# Reshaping a nanobody against limonene-1,2-epoxide hydrolase

The target is limonene-1,2-epoxide hydrolase from Rhodococcus erythropolis: TSKIEQPRWASKDSAAGAASTPDEKIVLEFMDALTSNDAAKLIEYFAEDTMYQNMPLPPAYGRDAVEQTLAGLFTVMSIDAVETFHIGSSNGLVYTERVDVLRALPTGKSYNLSILGVFQLTEGKITGWRDYFDLREFEEAVDLPLRG

The starting nanobody, numbered sequentially along its chain: QVQLQESGGGLVQPGSSLRLSCAASGFTFSKYWMHWVRQAPGKGPEWVSIITWDNSFENYATSVKGRFSISRDNPSKTLYLQMNSLRPEDSAVYYCARGPELSVLIPGIWYLLDYRGQGTQVTVSS

A model of the two together, with the target as the first chain:
């Protein structure tokens, strides 16, 4: 089996009490909202001039494109849980180390995907969101090729 | 050369049904996930539906789920969209589109989908 367990060094409670700034609090609220699997709800966190990229895949620029990318993701996969282990900030960027529990809808298979996320916020709205992760590992675990 | 030709559109009243067809040629149809996308005047493209190359999985945009049904017939290289309970907001030009060979393109990245047809106009008056 290719299931990846959470990192042993990560505490289950580390991210729940970790927000130190208003932007970090917003990002944690956004992480909680991800499991809604509802692009219309999620897009309310974004500025008009914004971007979202799963780094192994092409970027989406602008609020409309981001909403449509999120909606498309939810037609082929479900985010069943998000556990944020660490959150921190430097020079206006917010960083998360987390696991997203993702289920591929075509195959019914799930995988705990380790993600490092980088967020840029302006006036409390997301102006950039990049997620770094191993795409091949996910694709093989859930039998869903995403990069053609 | 890859060709996709949509047909079956028309002018109908709210509550009507229409069945769209997409005839494919120039590629191995059974190796590709297929999509329907629509575009209303003055709006960007809106993804409608996706189906696997082997008919094992399909899904729909929330706005059409429960009313539309995607299907395909690989021997005849034809993709279909059955549209029931049509509403004025369904009015658009409908396009079929090809995803990558034997892999899914996340539907929200439809600008990377491969379009070849002129589309078929659906107008729901009222």
């Amino acid at each position: 089996t290719s299931k990846i367990e959470q990192p042993r060094w990560a505490s289950k409670d580390s991210a729940a009490g970790a927000a130190s700034t208003p932007d970090e609090k917003i990002v944690l609220e956004f992480m909680d909202a991800l499991t809604s699997n509802d692009a219309a709800k999620l897009i309310e966190y974004f500025a008009e001039d914004t971007m979202y990229q799963n780094m192994p895949l092409p970027p989406a620029y602008g609020r409309d494109a981001v909403e449509q990318t999120l909606a498309g993701l939810f037609t082929v996969m479900s985010i069943d849980a998000v556990e944020t282990f660490h959150i921190g900030s430097s020079n206006g960027l917010v960083y998360t180390e987390r696991v997203d529990v993702l289920r591929a809808l075509p195959t019914g298979k799930s995988y705990n995907l380790s993600i490092l996320g980088v967020f840029q916020l302006t006036e409390g709205k997301i102006t950039g969101w990049r997620d770094y992760f191993d795409l091949r590992e996910f694709e093989e675990a859930v039998d869903l090729p995403l990069r053609g | 050369q890859v060709q996709l030709q949509e047909s079956g559109g028309g002018l109908v009243q709210p509550g009507s049904s229409l069945r769209l067809s997409c005839a494919a040629s120039g590629f191995t149809f059974s190796k590709y996930w297929m999509h329907w996308v629509r575009q209303a005047p003055g709006k960007g493209p809106e993804w409608v539906s996706i189906i696997t190359w082997d008919n094992s999985f399909e899904n729909y945009a929330t706005s059409v789920k429960g009313r539309f049904s995607i299907s395909r017939d690989n021997p005849s290289k034809t993709l279909y969209l059955q549209m029931n309970s049509l509403r004025p907001e369904d009015s658009a030009v409908y396009y079929c589109a090809r995803g990558p060979e034997l892999s899914v393109l996340i539907p929200g990245i439809w600008y990377l989908l491969d379009y070849r047809g002129q589309g078929t106009q659906v107008t729901v008056s009222s």

All structures and binding outcomes here come from computed interfaces rather than measurements.

## 1. Positions 105 and 107

Is the candidate with L105->Y and P107->G in CDR3 a worse binder than the starting design?

Result: No, they are predicted to be comparable, so the start remains the current lead. Binder Y105 reaches target P58, where leucine had no stable contact, while G107 gives up proline's packing against target G72. Gain and loss may cancel.

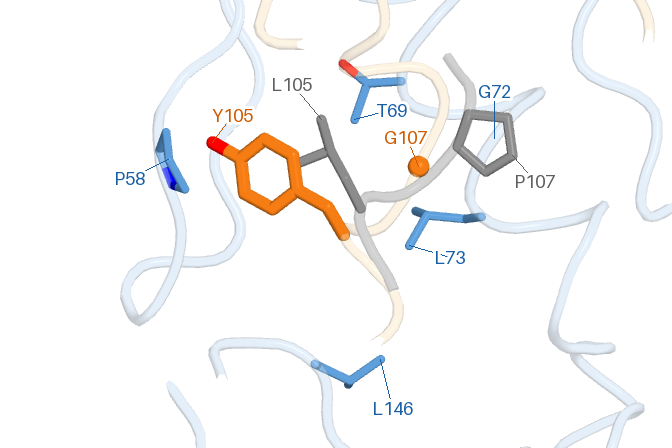
L105->Y and P107->G near target P58 and G72, with old side chains gray, new ones orange and target residues blue. Each close-up shows one of several predicted models, with close polar atoms joined by dashes; only those that persist from model to model count as bonds in the text.

## 2. Positions 59, 102 and 110

How would N59->Q in CDR2, with L102->F and W110->H in CDR3, change target engagement?

Result: Predicted engagement weakens sharply, and the binder cannot be placed reliably. Binder N59 had hydrogen-bonded to the backbone of target T75, whereas L102 and W110 only grazed the target. That makes position 59 a suspect, though unproven.

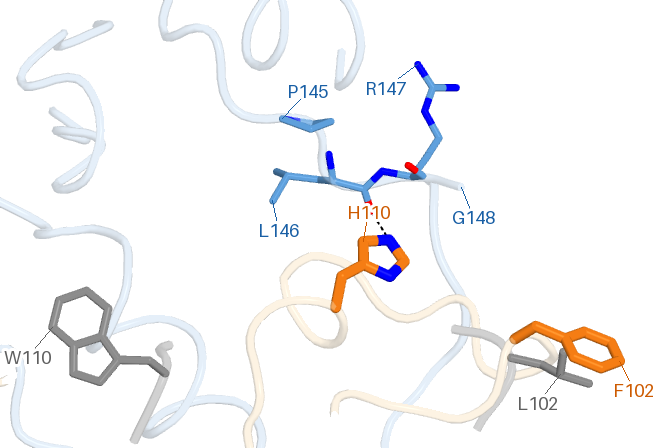
L102->F and W110->H, with target P145 through G148.

## 3. Position 108

Does G108->P in CDR3 cost any binding?

Result: Yes, predicted binding drops. Proline rests against target G72, which glycine only brushed, but the pose shifts and binder N59 loses its hydrogen bond and packing with target T75. A stiffer loop may pull the binder out of register.

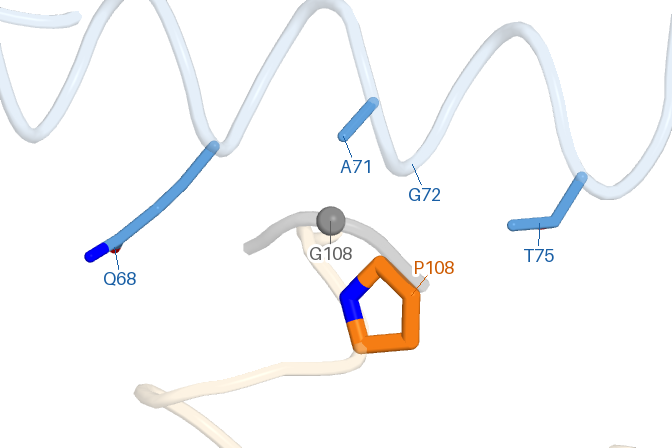
G108->P beside target Q68, G72 and T75.

## 4. Positions 57, 100 and 110

Do F57->L in CDR2, plus P100->L and W110->S in CDR3, give the target a stronger partner?

Result: No, a far weaker one is predicted, with no dependable pose. Binder F57 had lain against target L105 and P106, and binder P100 against target G148. Losing an aromatic face or proline's rigidity could matter, but the effects cannot be separated.

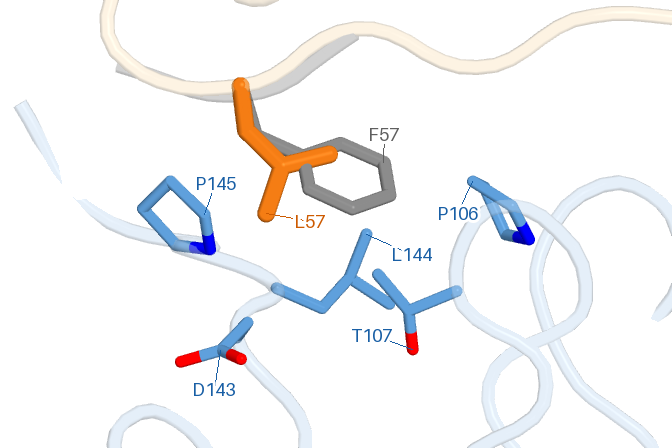
F57->L with target P106, L144 and P145.

## 5. Positions 57, 107 and 108

Does the candidate with F57->W, P107->G and G108->P bind less well than the current lead?

Result: No, it is predicted to bind slightly better and becomes the current lead. The larger ring of binder W57 keeps target L105 and P106 and adds V76, a nonpolar patch suited to it. Binder G107 lets go of target G72, while binder P108 meets target A60 and A65. The neighboring glycine may accommodate a proline that hurt alone, though no single replacement can claim the gain.

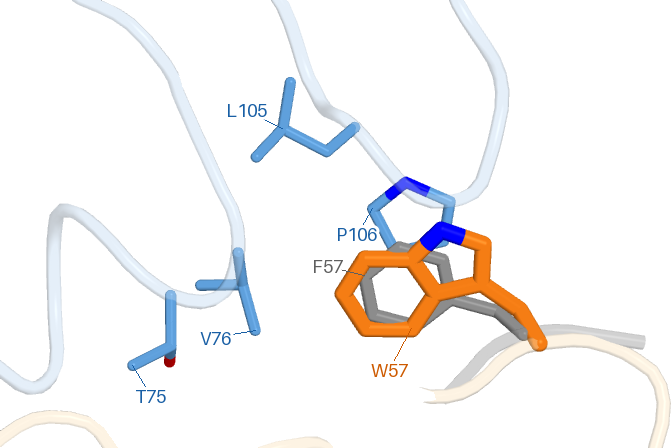
F57->W beside target V76, L105 and P106.

## 6. Position 106

Is the candidate with I106->L in CDR3 worse at binding?

Result: Yes, it is modelled as worse. Leucine keeps target L73 and L146, trades target V76 for L57, and adds a backbone hydrogen bond to target T69. However, binder V104 loses its backbone hydrogen bond with target P145, suggesting that different branching unsettles the loop.

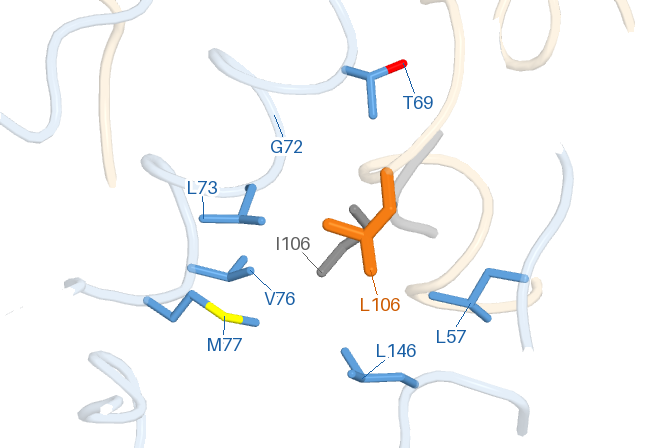
I106->L among target L57, L73, V76 and L146.

## 7. Positions 59, 110 and 111

How would N59->Y, with W110->I and Y111->F in CDR3, alter engagement?

Result: Computed engagement falls steeply, leaving no trustworthy pose. In the current lead, binder N59 bonds to target T75, binder W110 lies against target A65, and binder Y111 skims target P58 and P59. Disrupting the hydrogen bond is one possible cause.

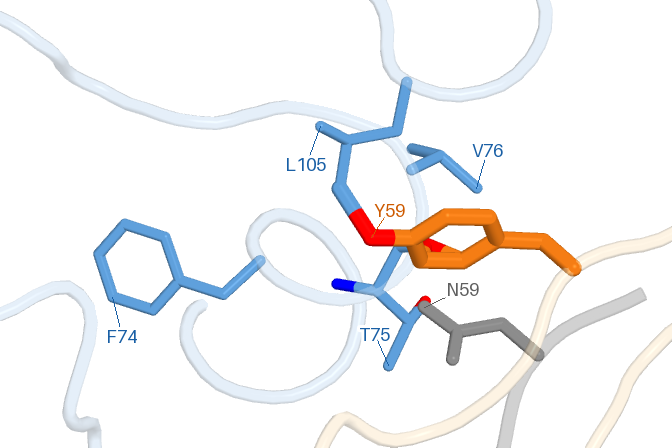
N59->Y near target F74, T75 and V76.

## 8. Positions 53 and 105

Do W53->D in CDR2 and L105->Y in CDR3 cost anything in binding?

Result: No, predicted binding improves, and both replacements enter the current lead. Neither position holds a lasting target contact before or after. Binder S103 gains packing against target L146, but the contacts do not really explain the improvement.

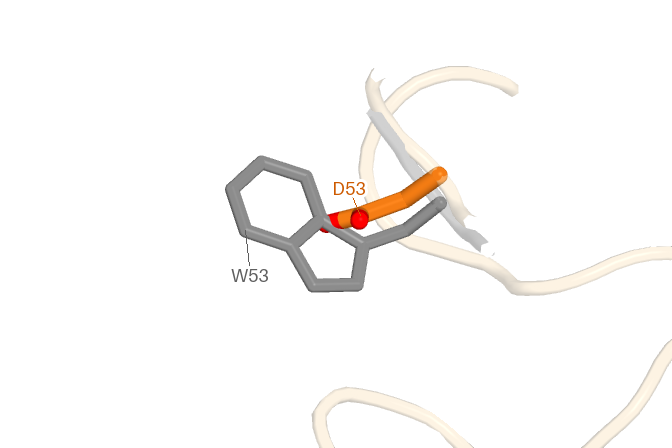
W53->D, with no target residue close enough to draw.

## 9. Positions 102 and 106

Do L102->G and I106->L in CDR3 make a stronger partner than the current lead?

Result: No, an equivalent one is predicted, and neither is kept. Binder position 102 only grazes target P145 either way, while binder L106 holds target L146 and swaps L73 and V76 for L57 and M77. Glycine's flexibility might offset leucine's earlier penalty, although the current lead has also changed since then.

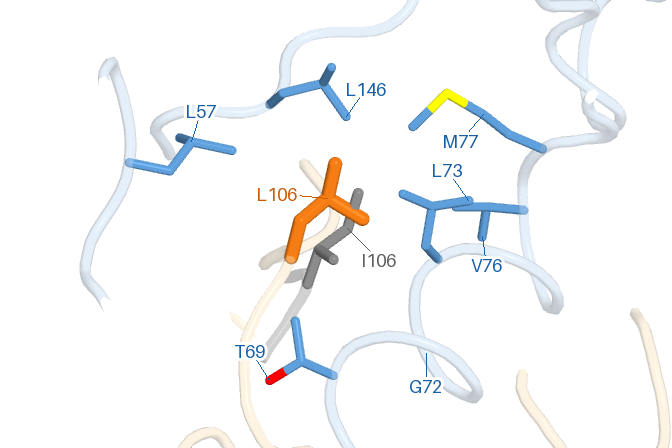
I106->L among target L57, M77 and L146.

## 10. Position 110

Does the W110->S candidate bind less well?

Result: No, it is expected to bind slightly better and becomes the current lead. Both side chains merely brush target Q68, so the contacts leave the gain unexplained. The bulky ring seems dispensable in this part of CDR3, pointing suspicion toward the other replacements in candidate 4.

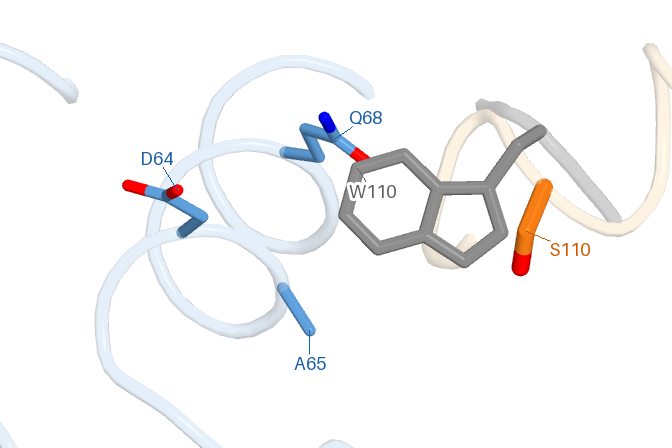
W110->S near target D64, A65 and Q68.

## 11. Positions 57, 103 and 106

Is the candidate with W57->V, S103->I and I106->L a worse binder?

Result: Yes, it is predicted to be far worse, with no reliable placement. Binder W57 had covered target V76, L105 and P106; binder S103 met target P145; and binder I106 sat against target L73, V76 and L146. Valine may be too small for its patch, but any of these changes could contribute.

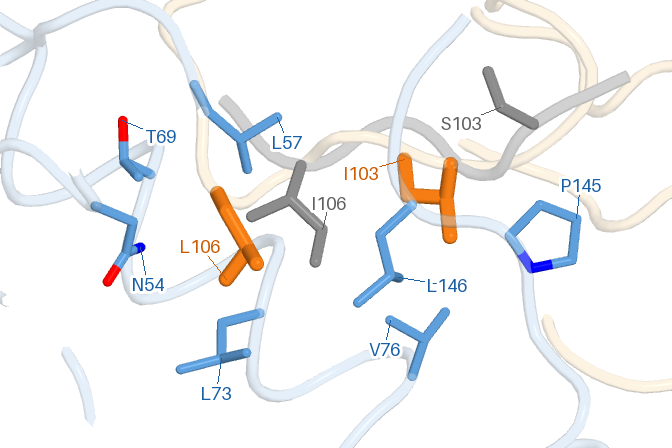
S103->I and I106->L, with target L73, V76, P145 and L146.

## 12. Position 108

How would P108->Q in CDR3 change engagement?

Result: Predicted engagement is about unchanged, so proline stays. Glutamine also rests against target A65, suggesting the ring is not essential. Elsewhere, new hydrogen bonds to the backbone of target L146 and G148 may balance lost packing, including binder I106 against target L73.

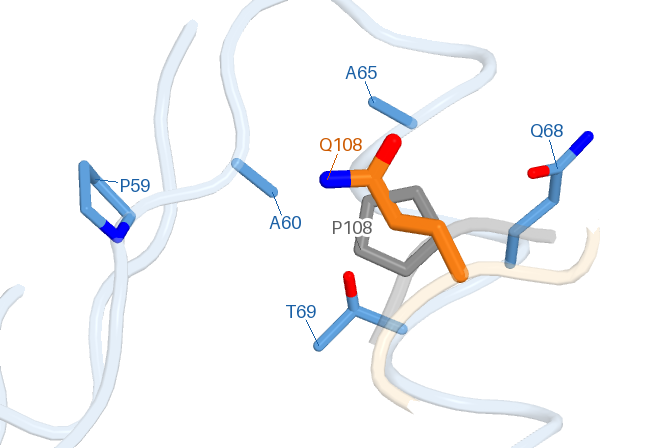
P108->Q beside target A60, A65 and Q68.

## 13. Position 59

Does N59->Y alone cost any binding?

Result: Yes, the predicted loss is large, and no credible pose emerges. This isolates the binder asparagine that bonds to the backbone of target T75. Its short amide probably offers a geometry that bulky tyrosine cannot match.

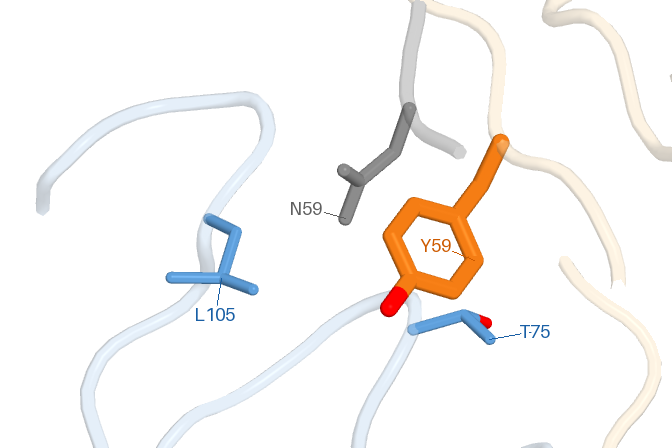
N59->Y near target T75 and L105.

## 14. Positions 59, 106 and 107

Does the candidate with N59->Y, I106->W and G107->L bind less well?

Result: Yes, modelled binding is far poorer and the pose is uncertain. Tryptophan might crowd the nonpolar site of binder I106, and leucine adds bulk where binder G107 skimmed target Q68 and T69. Still, N59->Y alone could account for the drop.

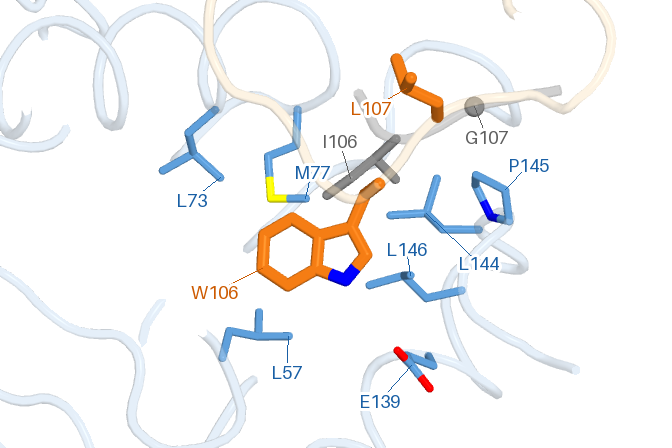
I106->W and G107->L, with target L73, M77 and L146.

## What this target wants

The best design is candidate 10: QVQLQESGGGLVQPGSSLRLSCAASGFTFSKYWMHWVRQAPGKGPEWVSIITDDNSWENYATSVKGRFSISRDNPSKTLYLQMNSLRPEDSAVYYCARGPELSVYIGPISYLLDYRGQGTQVTVSS

It carries W53->D, F57->W, L105->Y, P107->G, G108->P and W110->S. Its predicted binding is far better than the start's, with moderate confidence in the interface.

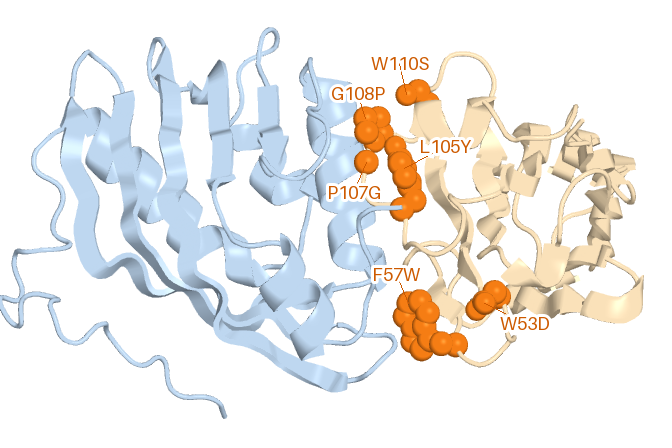
The final complex, with the target pale blue, the binder pale orange and the replaced side chains as orange spheres.

The predictions favor nonpolar packing secured by hydrogen bonds. In CDR2, that means a large aromatic at 57 over target V76, L105 and P106, and asparagine at 59 for the backbone of target T75. In CDR3, they favor branched hydrophobic residues: V104 meets target V76, L144 and L146 and pairs backbones with P145, while binder I106 fits against target L73, V76 and L146.

Binder W33, W47 and I109 add contacts with target L144, T75 and Q68 respectively, though, like V104, they are never varied. Binder position 108 accepts proline or glutamine beside G107, and serine suffices at 110. The predictions argue against tyrosine at 59 above all, and against making I106->L alone or placing proline at 108 while P107 remains.